# Shaping a nanobody against a DUF982 protein

The starting design is a nanobody that rests its CDR3 loop against the helices of a DUF982 domain-containing protein from Mesorhizobium.

Target sequence: MILSDFEFLAPENLALCQRVFDQVCADADIDRASIEAEQIAAAVLNVFQLLPGATETELLASIRDRRDASHKRTG

Starting nanobody: EVQLVESGGGLVQPGRSLTLSCAASGFTFRIDIMGWYRQAPGKQRELVAAINNGGTYYADSVKGRFTISRDNAKNSIYLQMNSLRPEDTALYYCAAIGFGSLEAYWGQGTQVTVSS

Folding the sequences together gives this model.
Amino acid sequence: MILSDFEFLAPENLALCQRVFDQVCADADIDRASIEAEQIAAAVLNVFQLLPGATETELLASIRDRRDASHKRTG
Amino acid sequence: EVQLVESGGGLVQPGRSLTLSCAASGFTFRIDIMGWYRQAPGKQRELVAAINNGGTYYADSVKGRFTISRDNAKNSIYLQMNSLRPEDTALYYCAAIGFGSLEAYWGQGTQVTVSS
């Protein structure tokens, strides 16, 4: 992955991504040291890069939608 | 205990060079990115340069003048700052970022002052 694609590294963007990650983990009672948390962290970064102007609420909604779709397929 | 120790700051005249160093130790998770940020009085902290296994990044204001490098064996990074300008005056922070839980660790900073 090329660093030129990492706009989240700006301090305000990093903090925003961290807040979204923390909220998703808290809502789902996910341990931050778990593999599931690593997958969530990767998803937050990927969505942020696809939607660089997104608000915290928009990012959170997008992560929630992706998690809902993934769980429905694993029934 | 995780520590990031910066060094190499100082007072220099415009047009001169400095090299900053940062050593990371004591972390229990993979560091995916290391970087240099800076904060001038009255301004917000800004990203200056970053490095990972795949490449480097530079803010537009420092491209061509600053070079980041990494010694993976020592978990250390360096910032070679050439052609320094008064607007480069700031407290420079080392940062280490892990993707596993979006953790970021910050050093205490090293002051760079560019003035006649």
């Amino acid at each position: 992955m090329i660093l030129s694609d990492f706009e989240f590294l700006a301090p305000e963007n990093l903090a925003l991504c961290q807040r979204v990650f923390d909220q998703v983990c808290a809502d789902a009672d996910i341990d931050r040291a778990s593999i599931e948390a690593e997958q969530i962290a990767a998803a937050v970064l990927n969505v942020f890069q696809l939607l660089p102007g997104a608000t915290e609420t928009e990012l959170l909604a997008s992560i929630r939608d992706r998690r809902d779709a993934s769980h429905k397929r694993t029934g | 205990e995780v520590q990031l120790v910066e060094s190499g700051g100082g007072l220099v005249q415009p047009g001169r060079s400095l090299t900053l160093s940062c050593a990371a130790s004591g972390f229990t998770f993979r560091i995916d990115i290391m970087g240099w940020y800076r904060q001038a009085p009255g301004k917000q902290r800004e990203l200056v340069a970053a490095i990972n296994n795949g490449g480097t990044y530079y803010a537009d204001s420092v491209k061509g003048r600053f070079t980041i490098s990494r010694d993976n064996a020592k978990n250390s990074i360096y910032l070679q700052m050439n052609s320094l300008r008064p607007e480069d005056t700031a407290l420079y922070y080392c940062a280490a970022i892990g993707f596993g839980s979006l953790e970021a660790y910050w050093g205490q900073g090293t002051q760079v002052t560019v003035s006649s």

Numbering runs sequentially along each chain, without an antibody scheme. In CDR3, L102 nestles among target C17, Q18, F21, A41, V44 and L45, with F99 and S101 making contact nearby. I33, N52 and Y57 gather around target L3, while framework residues Y37, R45 and L47 cover target L9 and P11.

Nobody has measured binding here: every structure and outcome is a computed prediction. Each variant makes its swaps in the nanobody that is the running best, initially the starting design.

## 1. G55->M, E103->Q, A104->L

Problem: G55 grazes target L3, E103 target Q18 and R32, and A104 target L14 and Q18. What comes of enlarging two of these residues and neutralizing the glutamate?

Solution: The variant is predicted to bind much more weakly and has no reliable pose. Crowding or the lost charge could be responsible, but the swaps cannot be separated.

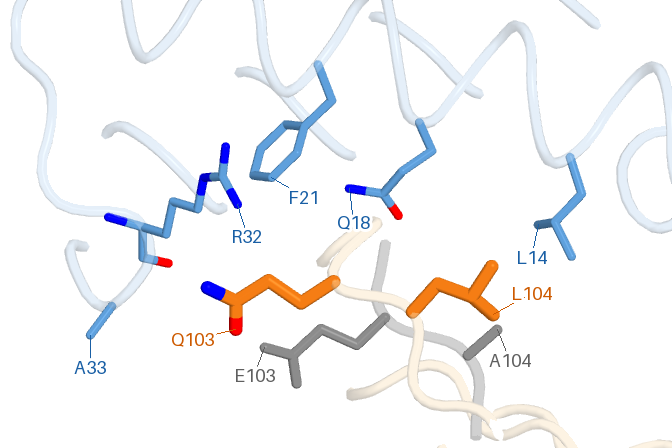
A104->L and E103->Q, with old side chains in gray, new ones in orange, and target L14, Q18 and R32 in blue. The close-ups each come from a single predicted structure, whose polar contacts are dashed; the text follows the consensus of the predictions, so the two can differ.

## 2. A50->Y, S101->E

Problem: A50 in CDR2 brushes target L3 and L9, and S101 rests on target F21. How do a ring and an acid fare here?

Solution: They are predicted to destabilize the complex greatly, leaving its arrangement uncertain. Tyrosine may be too large, and glutamate may be repelled by target E38.

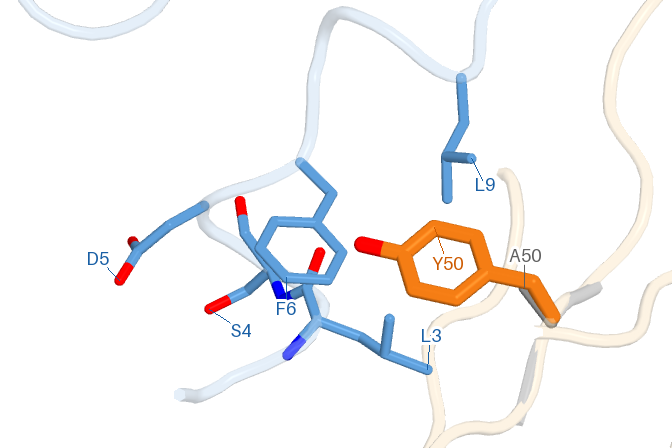
A50->Y, overlaid on the earlier pose, near target L3, F6 and L9.

## 3. Y57->R, S101->D

Problem: Y57 in CDR2 lies against target L3, and S101 against target F21. What if both become charged?

Solution: Much weaker binding is predicted, with no dependable contacts to inspect. An acid at 101 is again a suspect, though losing the tyrosine ring may also matter.

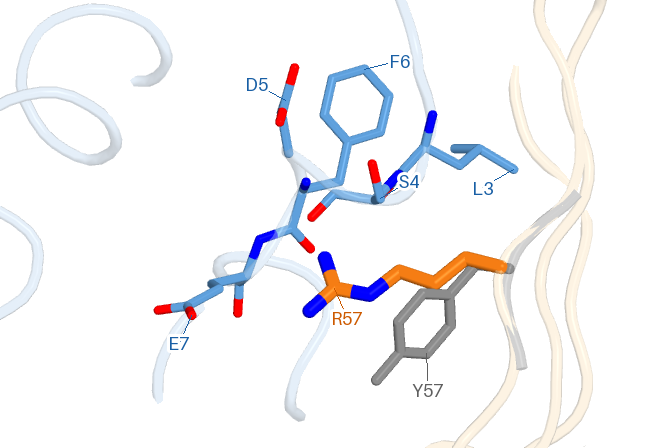
Y57->R, overlaid on the earlier pose, near target L3, D5 and F6.

## 4. S101->R, L102->H

Problem: S101 touches target F21, while L102 fills the largely hydrophobic pocket beside it and hydrogen-bonds through its backbone to target Q18. What do arginine and histidine do?

Solution: The pair is predicted to destabilize the complex. No clear pose emerges, but polar histidine plausibly suits that pocket less than leucine does.

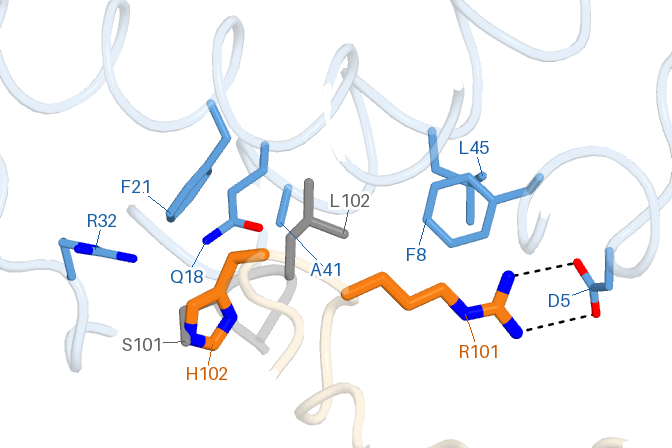
L102->H and S101->R with target Q18, F21, R32 and L45.

## 5. I33->W, A50->L

Problem: I33 in CDR1 sits against target L3 and L9, which A50 only skims. What does more hydrophobic bulk bring?

Solution: This nanobody is predicted to bind far more weakly and cannot be placed reliably. Two enlarged side chains may be competing for the same space.

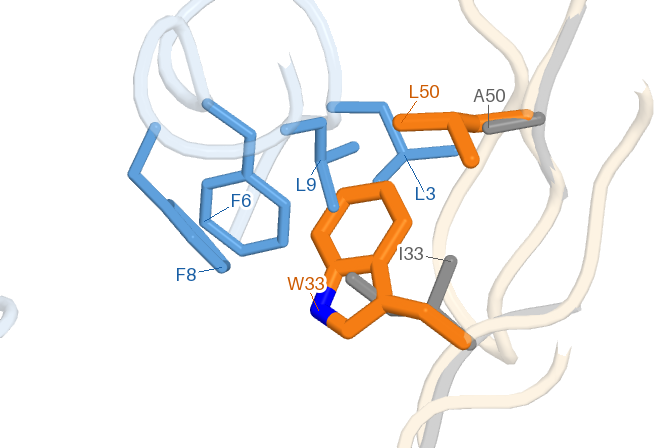
I33->W and A50->L, overlaid on the earlier pose, with target L3 and L9.

## 6. F99->P, S101->N

Problem: F99 covers target F8 and L45, and S101 meets target F21. How does CDR3 respond to proline and asparagine?

Solution: The variant is predicted to bind more weakly. N52 gains contact with target F6, but P99 only brushes target E38, A41 and L45, and N101 target F21, R32 and A41. Lost hydrophobic packing is a likely cost.

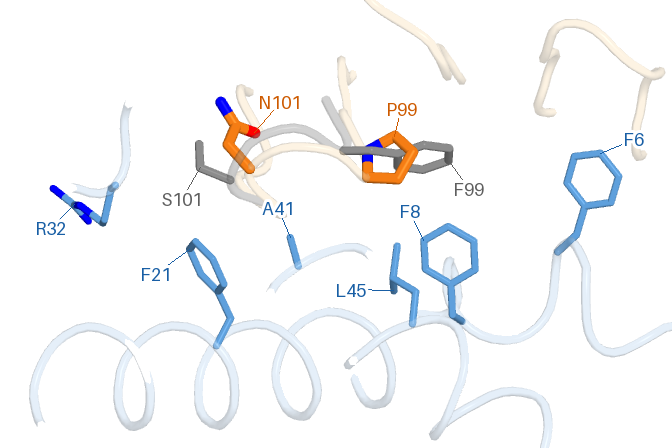
F99->P and S101->N with target F8, F21 and L45.

## 7. I51->G, L102->Y

Problem: I51 in CDR2 hardly reaches target L3, whereas L102 occupies the pocket between the target's helices. What follows from shrinking one and enlarging the other?

Solution: The swaps are predicted to destabilize the complex severely, and no trustworthy pose remains. Tyrosine may overfill the pocket, and glycine may loosen the nanobody's own fold.

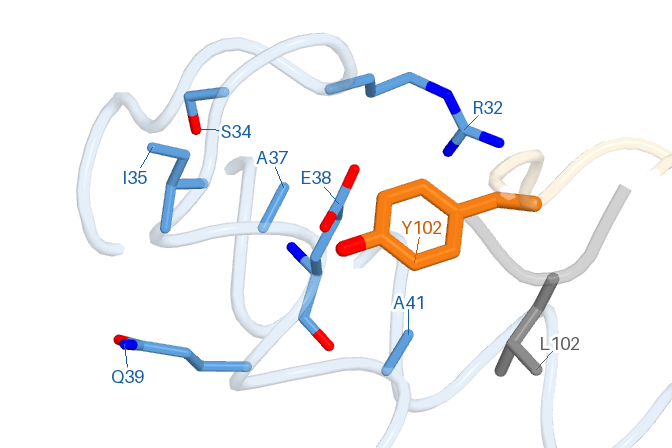
L102->Y, overlaid on the earlier pose, with target A37, E38 and A41.

## 8. G100->S, S101->T

Problem: G100 lightly touches target R32, A37, E38 and A41, and S101 leans on target F21. What does a little extra size at each do?

Solution: Predicted binding is essentially unchanged, so the running best stays. S100 now presses against target E38, while T101 only grazes target F21 and R32; gain and loss may cancel.

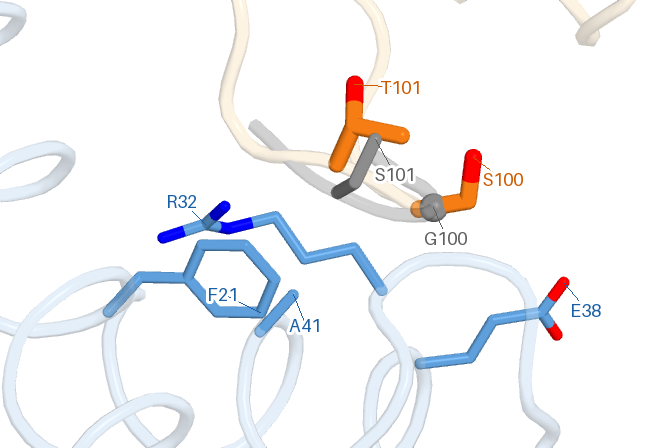
G100->S and S101->T with target F21, R32 and E38.

## 9. S101->Q, L102->H

Problem: S101 contacts target F21, and L102 the adjoining pocket. What happens when histidine comes with glutamine as its neighbor?

Solution: The variant is predicted to bind much more weakly, without a credible pose. It differs from variant 4 only at 101, so arginine does better than glutamine in this setting, perhaps because target E38 is near.

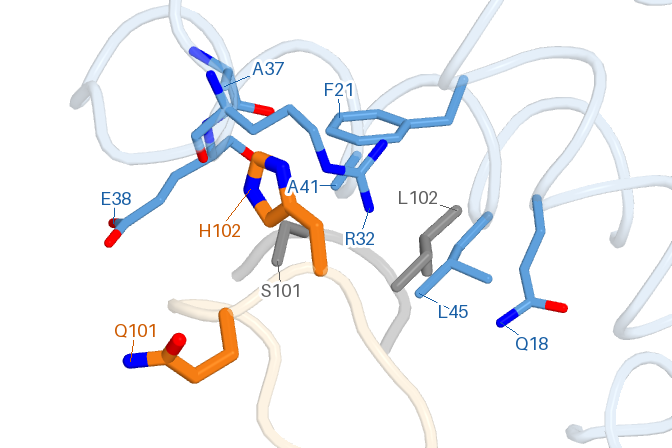
L102->H and S101->Q, overlaid on the earlier pose, with target Q18, F21 and E38.

## 10. G54->R, F99->L

Problem: G54 in CDR2 has no lasting contact, and F99 lies on target F8 and L45. What results from adding a positive charge and trimming the ring to leucine?

Solution: The variant is predicted to bind more tightly and becomes the running best. R54 forms a salt bridge with target D5, while L99 keeps the contact with target F8. The charge pair may explain the gain, but neither swap is tested alone.

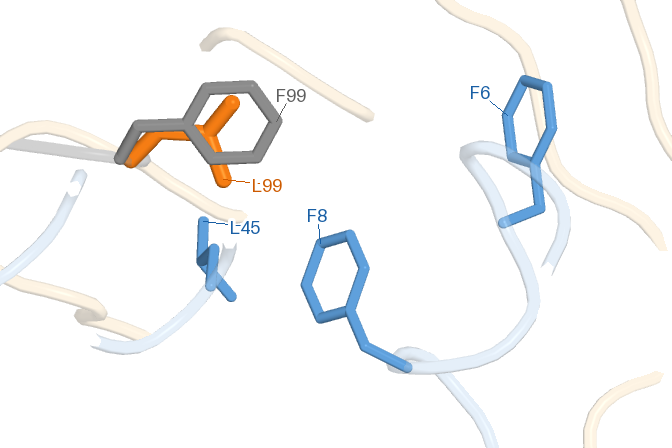
F99->L with target F6, F8 and L45.

## 11. I97->L, L99->I

Problem: In CDR3, I97 skims target L9 and L99 rests on target F8. Does exchanging these isomers matter?

Solution: The exchange is predicted to destabilize the complex. L97 takes over target F8, I99 turns to target L45, and S101 loses its packing against target F21. Side-chain branching seems to influence how the whole loop sits.

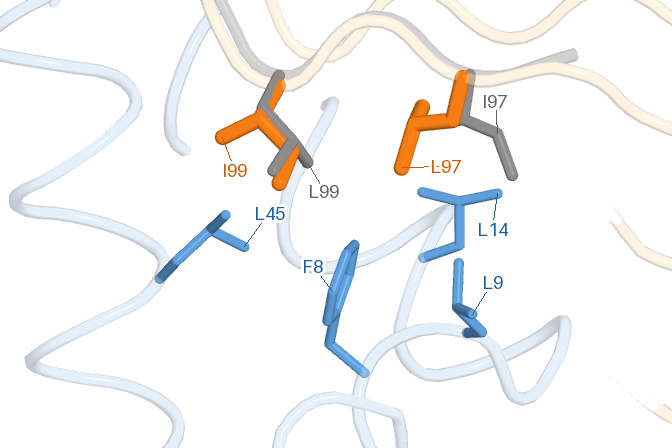
L99->I and I97->L with target F8, L9, L14 and L45.

## 12. G100->S, L102->I

Problem: G100 brushes target A37, E38 and A41, and L102 holds the pocket around target F21 and V44. How do serine and isoleucine compare?

Solution: Together they are predicted to stabilize the complex, and both join the running best. I102 keeps leucine's contacts and backbone hydrogen bond, and S100 meets target E38. A104 gains target L14, while I33 loses a contact with target F8. The loop may seat more snugly, though the credit cannot be divided.

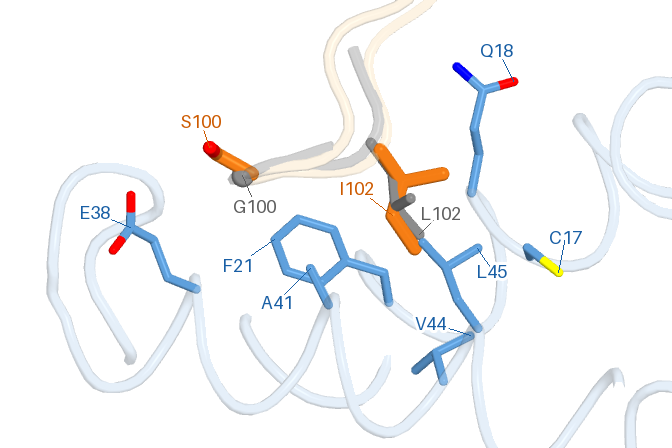
L102->I and G100->S with target Q18, F21, E38 and V44.

## 13. A50->L, N52->D, Y57->R

Problem: In the running best, A50 grazes target L9, N52 grazes target M1, and Y57 now lies on target F6. What does reworking CDR2 do?

Solution: Weaker binding is predicted. L47, L50, R57 and A59 all contact target F6 and D52 meets target L3, but L99 lets go of target F8. The added contacts may come at the expense of CDR3's fit.

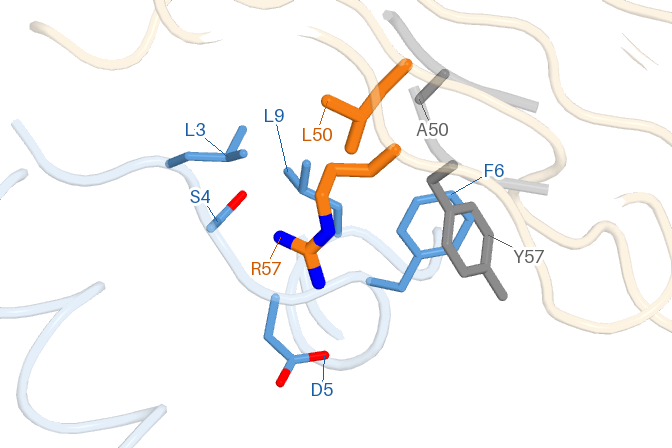
Y57->R and A50->L with target L3, F6 and L9.

## 14. R54->W, Y57->V, I97->E

Problem: R54 by now only brushes target M1, while Y57 rests on target F6 and I97 on target L14. What is the effect of changing all three?

Solution: The swaps are predicted to destabilize the complex strongly, and the pose becomes uncertain. Placing glutamate against a hydrophobic surface is one plausible cost, and removing the ring at 57 another.

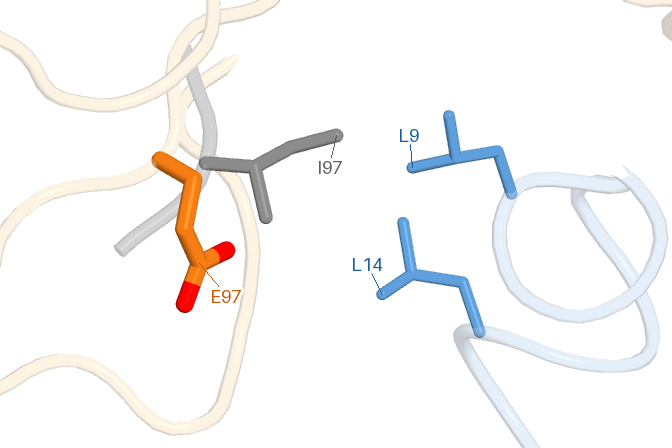
I97->E, overlaid on the earlier pose, with target L9 and L14.

## 15. Y57->V, I102->Y

Problem: Y57 meets target F6, and I102 fills the helical pocket. What if the first site loses a ring and the second gains one?

Solution: This variant is predicted to bind far more weakly, with no reliable placement. As in variant 7, tyrosine may not fit the pocket, although V57 could share the blame.

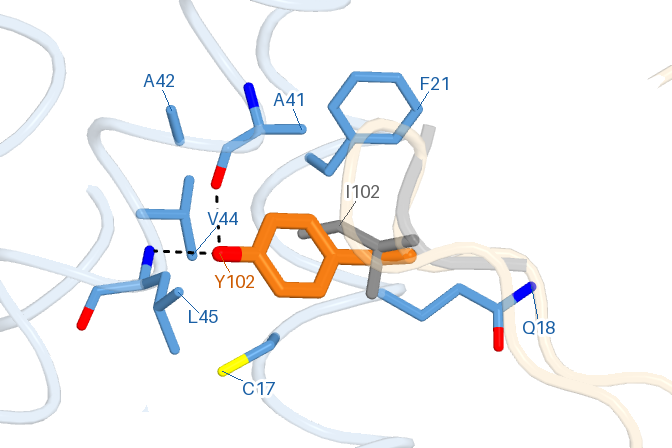
I102->Y with target C17, F21, A41 and L45.

## 16. A50->L, I102->M

Problem: A50 lightly touches target L9, and I102 sits among target F21, V44 and their neighbors. How do two swaps that stay hydrophobic fare?

Solution: They are predicted to destabilize the complex greatly. M102 keeps the pocket contacts and backbone hydrogen bond, and L50 reaches target L3 and L9, while L47 loses target L9. L50 may displace its neighbor, but the contacts hardly explain so large a drop.

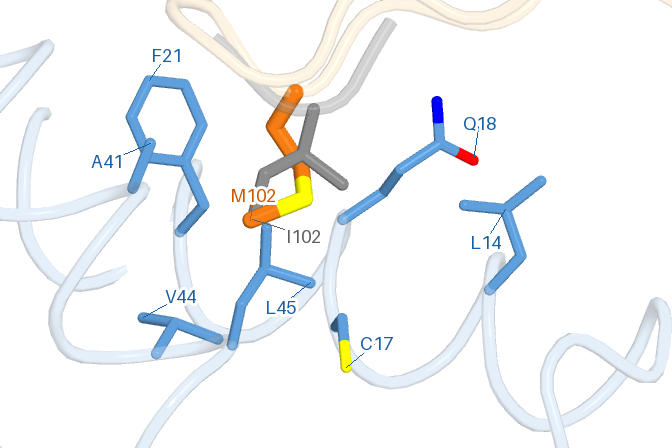
I102->M with target C17, Q18, F21 and V44.

## 17. N52->W, I102->Y

Problem: N52 just reaches target M1, while I102 holds the pocket and bonds to target Q18. What do aromatics at both sites do?

Solution: Binding is predicted to be much weaker, and no dependable pose is found. Tyrosine at 102 has now fared badly with three different partners, which suggests that the pocket cannot take it.

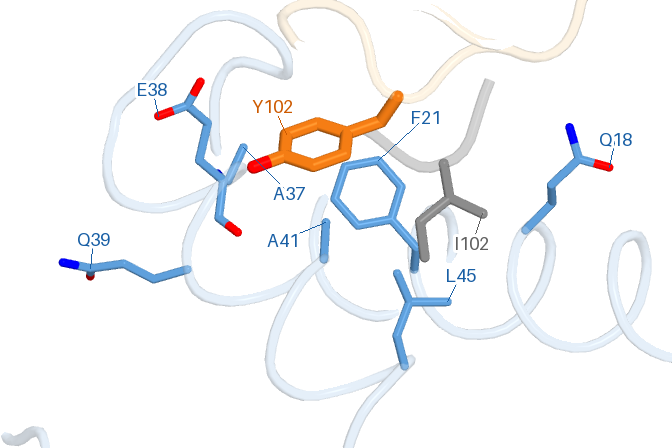
I102->Y, overlaid on the earlier pose, with target Q18, F21 and A41.

## 18. F29->S, S100->Q, S101->F

Problem: F29 in CDR1 has no lasting contact. S100 touches target E38, and S101 rests on target F21 with a backbone hydrogen bond to target R32. What happens when F29 shrinks and both serines grow?

Solution: The variant is predicted to bind more tightly, and all three swaps are kept. Q100 adds a hydrogen bond to target E38, and F101 spreads across target F21, R32, A33, A37 and E38. S29 still makes no steady contact, so the CDR3 pair is the likelier source, perhaps by covering surface that serine cannot reach.

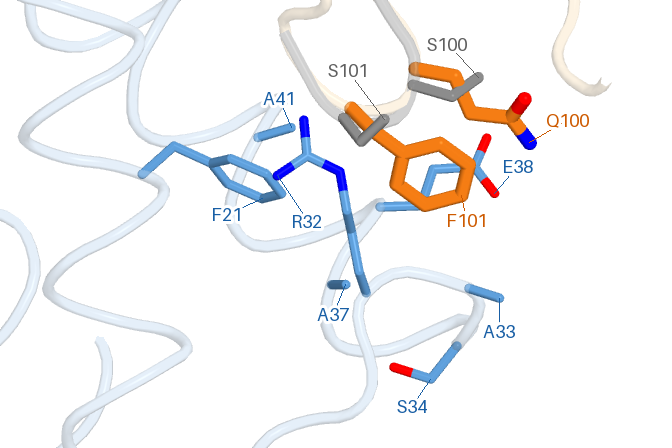
S101->F and S100->Q with target F21, R32, A33, A37 and E38.

## The overall best and what this target wants

Variant 18 is the overall best, carrying F29->S, G54->R, F99->L, G100->Q, S101->F and L102->I. It is predicted to bind much more tightly than the start, with moderate confidence in the modelled interface.

Final nanobody: EVQLVESGGGLVQPGRSLTLSCAASGFTSRIDIMGWYRQAPGKQRELVAAINNRGTYYADSVKGRFTISRDNAKNSIYLQMNSLRPEDTALYYCAAIGLQFIEAYWGQGTQVTVSS

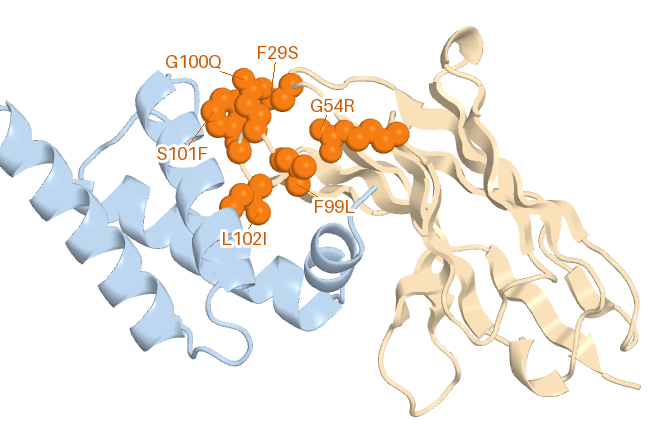
The whole final complex, with the target pale blue, the nanobody pale orange and side chains that differ from the start as orange spheres.

The predictions favor a branched aliphatic anchor at 102, in the pocket lined by target C17, F21, A41, V44 and L45, with a backbone hydrogen bond to target Q18. Beside it, they favor an aromatic at 101 together with a neutral hydrogen-bonding side chain at 100 facing target E38. Aliphatic I97 and L99 cover the patch around target F8, small A50 and aromatic Y57 meet target F6, and I33, Y37, R45 and L47 hold the stretch from target L9 to P11.

They disfavor variants with histidine, tyrosine or methionine at 102, acids at 97 or 101, proline at 99, larger residues at 50, or no ring at 57. Because these swaps always come with others, each preference remains an inference.